# Interface replacements in a minibinder against a DUF3168 protein

The starting design was a 66-residue minibinder that set two helices against the strands and loops of a DUF3168 domain-containing protein from Burkholderiales. All structures and binding effects described here came from computation rather than experiment.

Target sequence: MSMESDLSTLLKTVCPRTFPDVADIGTAPPFIAWQLLGGESLRALDNTALDKRNSYVQVSVYSLTRAESLAKIRAAEEAMCASHAFTCTPMGEPLATYEPDTKLYGAIQRFSIWAAR

Starting binder sequence: DLIKIAIRFYEKREKAEQQIEELKEKQGGHFGSGMSKEDIDRLFDLSRDWPSAAVNLNMVIAEIMQ

The binder's second helix supplied most of the interface, crossing the target's strands and reaching the loop around target Val22 and Ile25. The first helix met the loop carrying target Asp101. Each candidate was made from, and compared with, the best design so far, termed the template.

## R8L/S47G

Binder Arg8 formed a salt bridge with target Asp101, while Ser47 touched target Leu37 and made a backbone hydrogen bond to Gln58. The candidate ranked far lower, with no reliable placement. Either the lost charge or glycine's weak helix preference could have contributed.

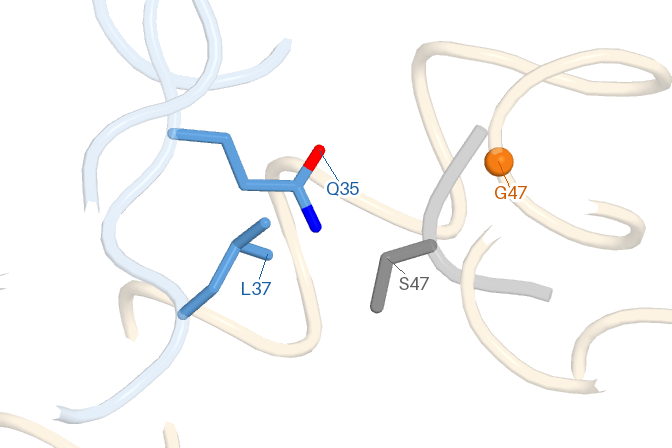
S47G overlaid on the template's pose near target Gln35 and Leu37, with the old side chain gray, the replacement orange and target residues blue. In every panel, a dashed line is a polar contact in that particular model; the text counts only contacts that most of the models share.

## F9L/N58W

Binder Phe9 rested against target Glu99, Asp101 and Thr102; Asn58 touched target Ile25 and hydrogen-bonded to the Ala23 backbone. The modelled interface deteriorated sharply, leaving the pose uncertain. Leucine may have covered less surface, and tryptophan may have crowded the loop.

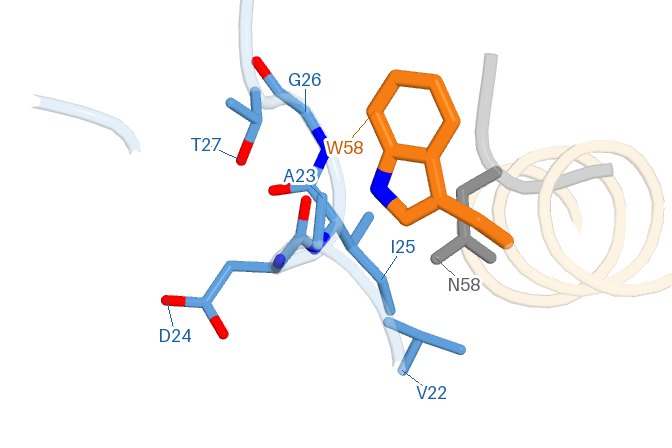
N58W beside target Ala23, Asp24 and Ile25.

## I5Y/R8E

Binder Ile5 and Arg8 both contacted target Asp101 from the first helix. This pair came out far behind in the prediction. No dependable pose emerged, but glutamate would plausibly repel the aspartate that arginine had attracted.

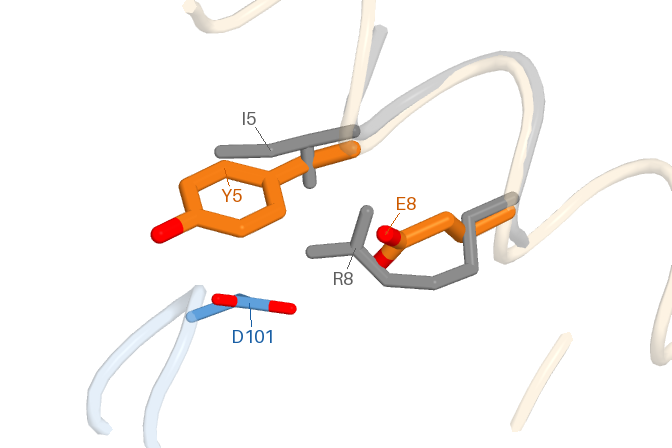
I5Y/R8E overlaid on the template's pose near target Asp101.

## A54Y/I61Y

Binder Ala54 and Ile61 lay against target loop residues Val22 and Ile25, respectively. The two tyrosines underperformed badly in silico, without a settled binding mode. Their rings may have been too bulky for these aliphatic contacts.

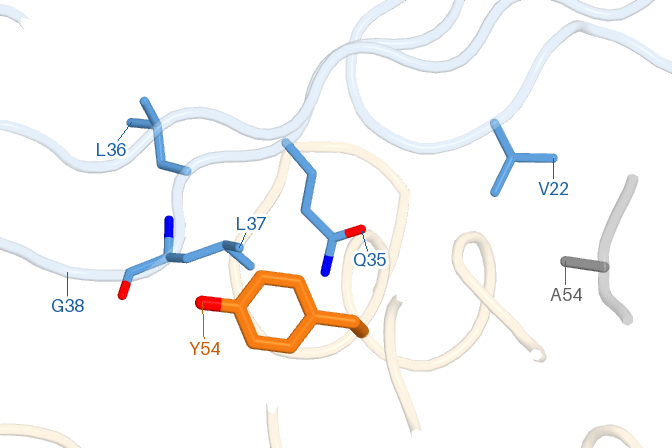
A54Y overlaid on the template's pose near target Val22 and Gln35.

## R8W/S47D

These replacements altered binder Arg8, the partner of target Asp101, and Ser47, beside target Leu37. The candidate ranked much lower and could not be placed reliably. Tryptophan cannot form the salt bridge, and aspartate's short, charged side chain may have been costly beside leucine.

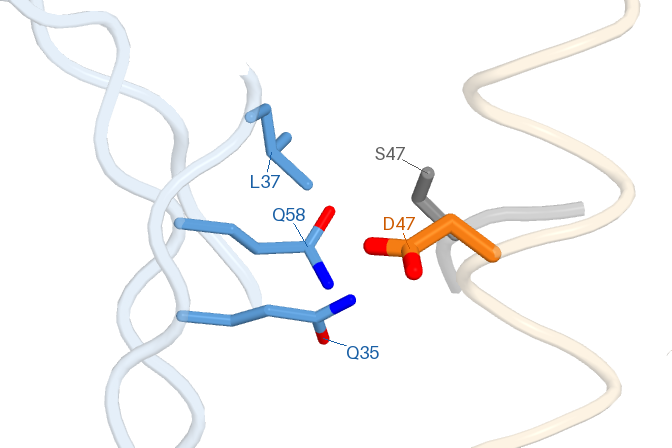
S47D overlaid on the template's pose near target Leu37 and Gln58.

## F9L/A54L

Leucine replaced binder Phe9, which leaned on the target's Asp101 loop, and Ala54, which touched target Val22. The result fell far behind in the prediction, its pose unresolved. Lost aromatic packing or crowding at position 54 could have been responsible.

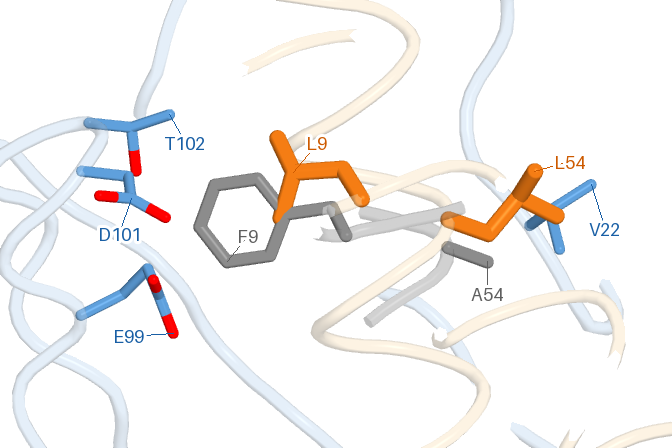
F9L/A54L with target Val22, Glu99, Asp101 and Thr102.

## S47V/V60A

Binder Ser47 met target Leu37 and Gln58, whereas Val60 only grazed target Thr102. A large deterioration of the modelled interface followed. Valine's branching may have disfavored the helix at position 47, although no trustworthy contacts were available to explain the result.

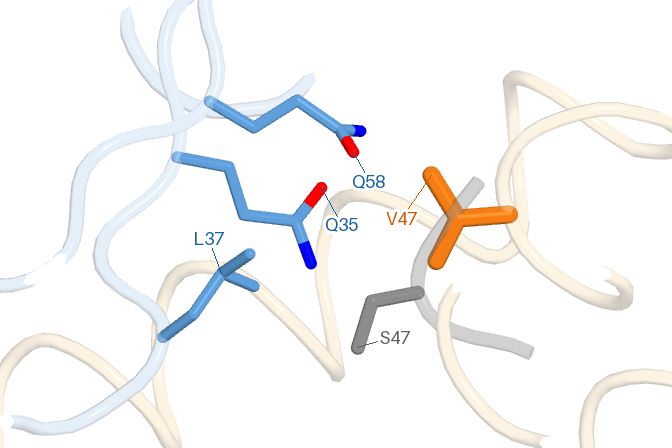
S47V overlaid on the template's pose near target Leu37 and Gln58.

## F9L/V55I

Binder Phe9 adjoined the target's Asp101 loop, and Val55 sat against target Phe31 and Tyr62. The candidate ranked lower, though less severely than the others containing F9L, and its placement was uncertain. V55I may have been a milder partner, but its own effect was not isolated.

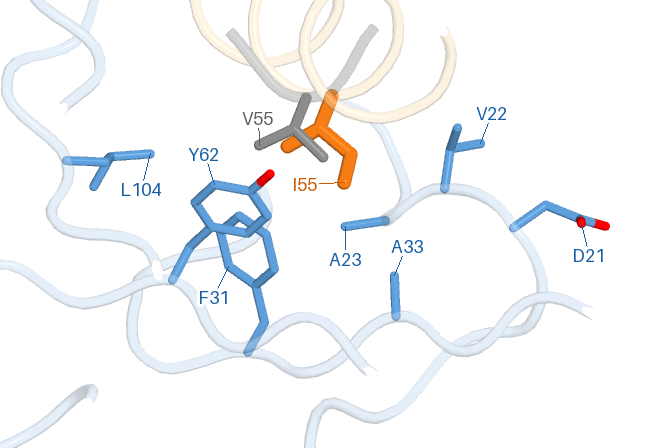
V55I beside target Phe31 and Tyr62.

## F44V/N56L

Binder Phe44 contacted target Leu37, Tyr56, Met91 and Arg110, while binder Asn56 touched target Glu99 and hydrogen-bonded to Thr102. In silico, the pair underperformed heavily and yielded no credible pose. Valine probably could not span the ring's patch, and leucine lacks a hydrogen-bonding side chain.

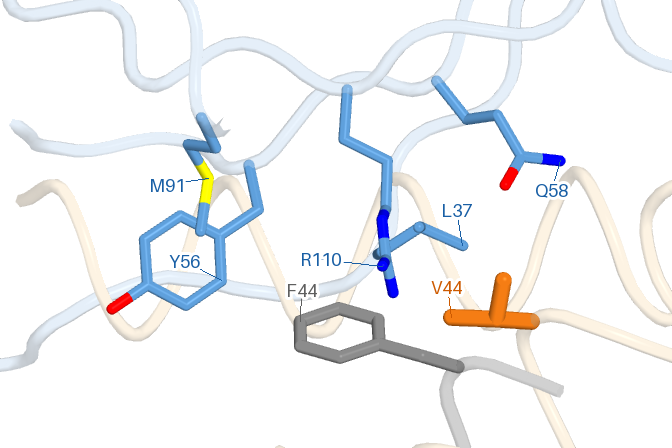
F44V overlaid on the template's pose near target Leu37, Tyr56 and Arg110.

## F9R/V55T

Binder Phe9 bordered target Glu99 and Asp101, and Val55 faced target Phe31 and Tyr62. The candidate came out far behind in the prediction, with no clear placement. Although arginine could complement the nearby acids, both replacements may have sacrificed useful nonpolar packing.

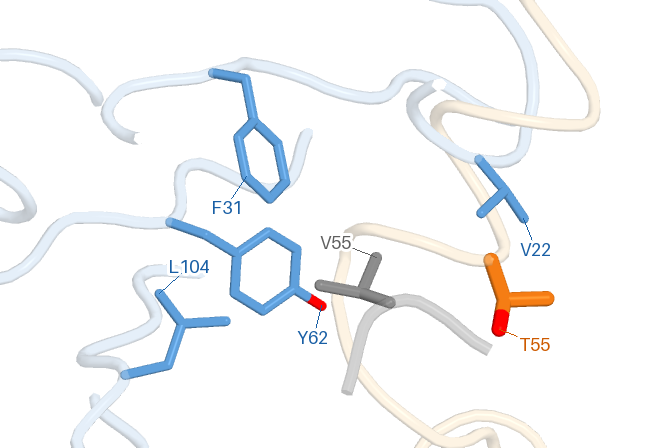
V55T overlaid on the template's pose near target Phe31 and Tyr62.

## S47K/S52I

Binder Ser47 contacted target Leu37 and Gln58, while Ser52 scarcely reached target Tyr62. The modelled interface improved, and this candidate became the template.

Lys47 stayed against target Leu37 and made a backbone hydrogen bond to Gln35. Ile52 took over the contact with target Ile108 from binder Arg48, and binder Val55 gained target Leu104. Added hydrophobic packing on the strands was a plausible cause, although neither replacement was tested alone.

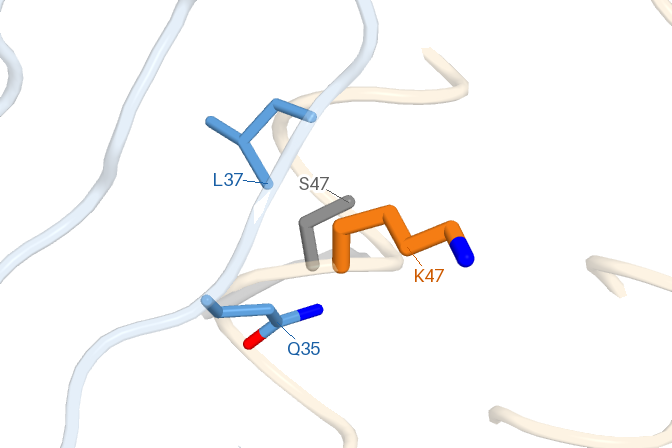
S47K beside target Gln35 and Leu37.

## R8E/F9N

Binder Arg8 and Phe9 engaged the target's Asp101 loop through charge and packing. Replacing both left the candidate ranked far lower, without a reliable pose. Charge reversal and loss of the ring probably undermined the first helix's contacts.

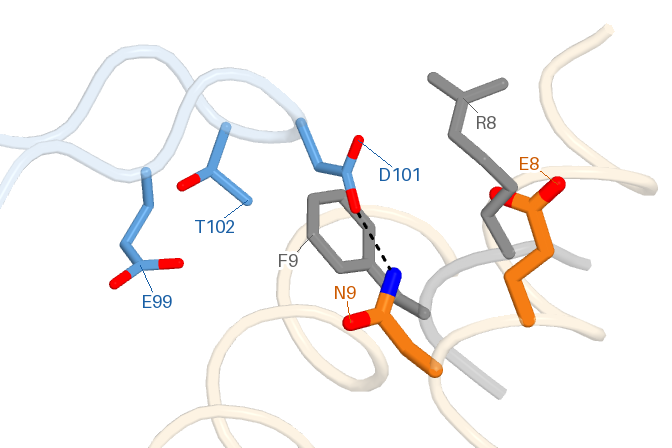
R8E/F9N with target Glu99, Asp101 and Thr102.

## I5L/M59L

Binder Ile5 touched target Asp101, and Met59 reached target Pro29, Phe31, Thr102 and Leu104. The leucines underperformed in silico. Leu5 preserved its contact, but Leu59 retained only target Leu104, which binder Val55 lost. The shorter reach at position 59 may have outweighed new contacts from binder Arg48 and Pro51 to target Ile108 and Gln35.

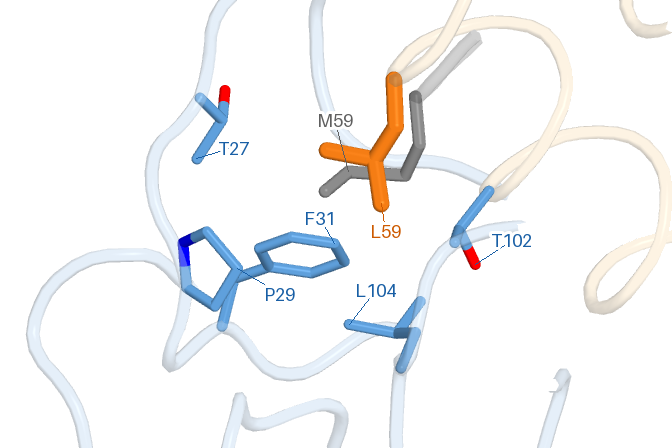
M59L among target Pro29, Phe31, Thr102 and Leu104.

## N56L/A62F

Binder Asn56 hydrogen-bonded to target Thr102, while Ala62 brushed target Ile25 and Gly26. The modelled interface deteriorated greatly and its geometry became uncertain. Both candidates containing N56L thus suggested a role for the hydrogen bond, though each carried another replacement.

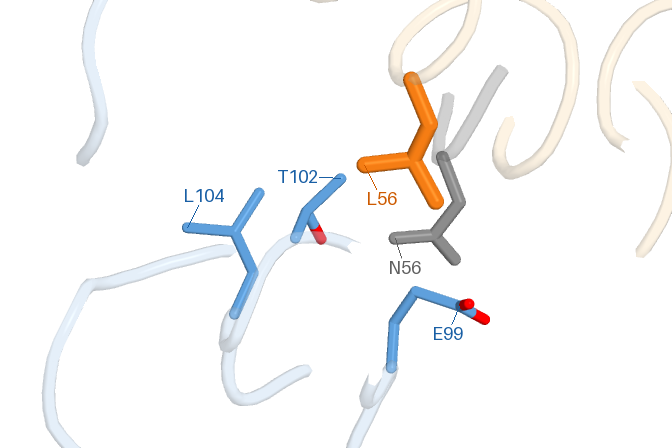
N56L beside target Glu99, Thr102 and Leu104.

## P51D/V55A

Binder Pro51 lightly touched target Asp21, Gln35, Gln58 and Tyr62; Val55 packed against target Phe31, Tyr62 and Leu104. The prediction put this pair far behind, with no dependable pose. Aspartate may have repelled target Asp21, while alanine offered the aromatic rings less surface.

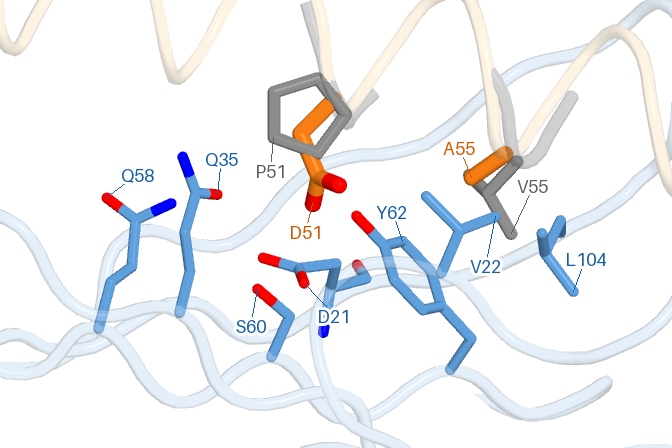
P51D/V55A overlaid on the template's pose near target Asp21 and Tyr62.

## P51Q/M59Y

Binder Pro51 made only marginal contacts, whereas Met59 lay among target Pro29, Phe31, Thr102 and Leu104. This candidate greatly outperformed the template in silico and succeeded it.

Gln51 packed against target Asp21 and Ala33 and hydrogen-bonded to Ser60 and the Asp21 backbone. Tyr59 kept methionine's partners except Phe31. Elsewhere, binder Asp45 gained a salt bridge with target Arg110, binder Arg48 and Trp50 reached target Ile108 and Asp21, and binder Val55 lost target Leu104. Glutamine's neutral amide plausibly helped by bridging loop and strand, but its contribution could not be separated from tyrosine's.

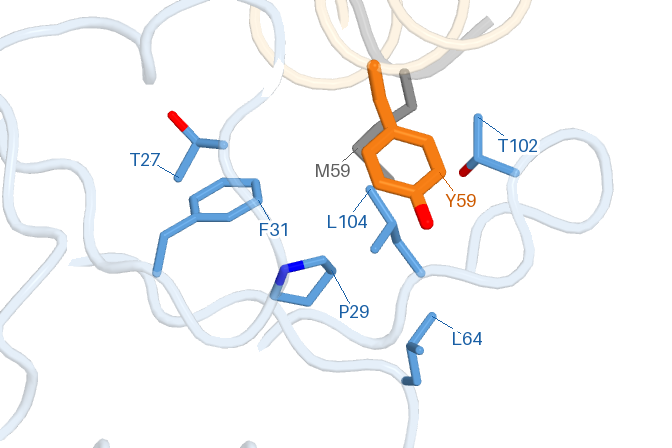
M59Y among target Pro29, Phe31, Thr102 and Leu104.

## K47N/V55H

Binder Lys47 contacted target Gln35 and Leu37, and Val55 met target Val22, Phe31 and Tyr62. The candidate ranked lower.

Asn47 hydrogen-bonded to target Gln35 and His55 to the target Ala23 backbone, and further bonds appeared elsewhere. However, binder Gln51 lost its bond to target Ser60, and binder Trp50 and Ala54 lost their packing against target Asp21 and Val22. The new polar contacts apparently did not compensate for those displaced.

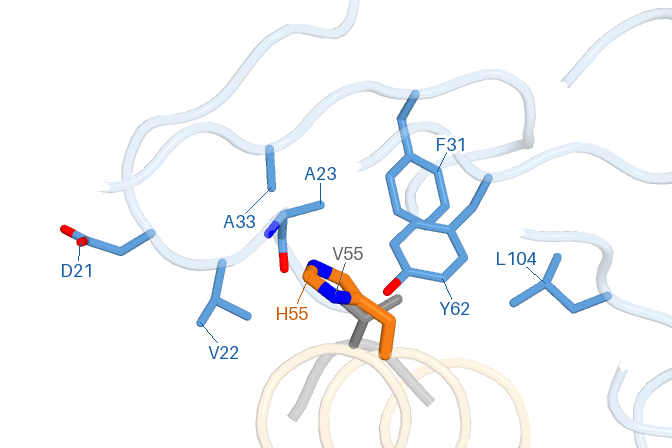
V55H beside target Val22, Ala23, Phe31 and Tyr62.

## Q27N/V60T

Binder Gln27 had no persistent target contact, and Val60 only skimmed target Thr102. The ranking was essentially unchanged, so the template was retained. Both new residues remained peripheral, which probably explained their tolerance, although binder Lys47 lost its packing against target Gln35.

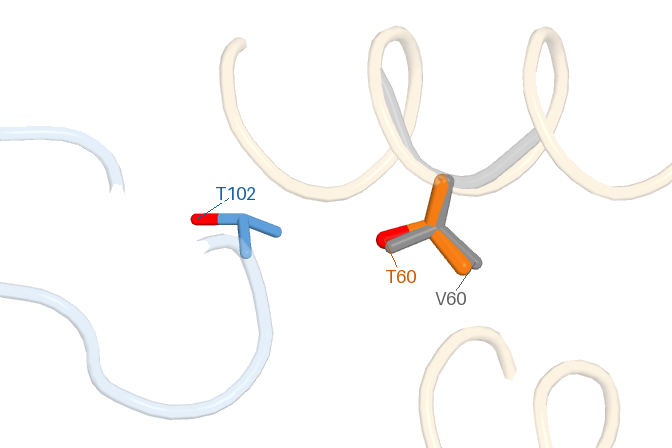
V60T beside target Thr102.

## S47K/P51Q/S52I/M59Y and the target's preferences

The best design carried S47K/P51Q/S52I/M59Y, all on the second helix. It ranked far higher than the starting design and had a confidently predicted interface.

Final binder sequence: DLIKIAIRFYEKREKAEQQIEELKEKQGGHFGSGMSKEDIDRLFDLKRDWQIAAVNLNYVIAEIMQ

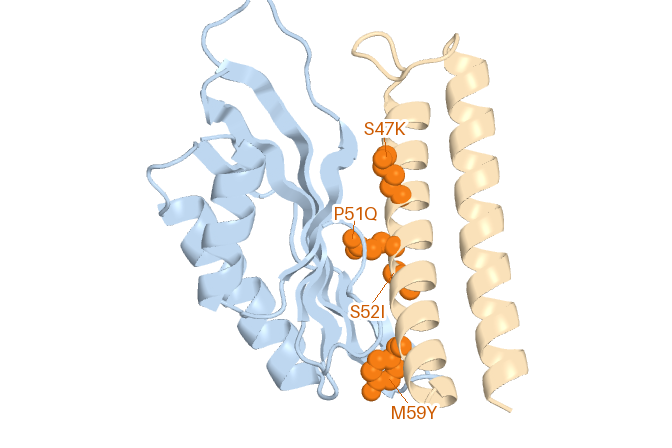
The final complex, with the target pale blue, the binder pale orange and the side chains of S47K/P51Q/S52I/M59Y as orange spheres.

Because replacements came in pairs, preferences at single positions remained inferences. Across the target's strands, the predictions favored nonpolar binder side chains: aromatic Phe44 against target Leu37 and Tyr56, Ile52 against Ile108, and compact Val55 against Phe31 and Tyr62. Toward the loops, they favored small Ala54, aliphatic Ile61 and a far-reaching residue such as tyrosine at binder position 59.

The favored polar contacts joined binder Gln51 to target Asp21 and Ser60, Asn56 to Thr102, Asn58 to Ala23, and Asp45 to Arg110, with binder Lys47 lying along target Gln35 and Leu37. On the first helix, the predictions favored keeping positive Arg8 and aromatic Phe9 beside target Asp101. They disfavored pairs that placed acids at binder positions 8, 47 or 51, added bulk at 54, 58 or 61, removed the rings at 9 or 44, or replaced Val55 or Asn56.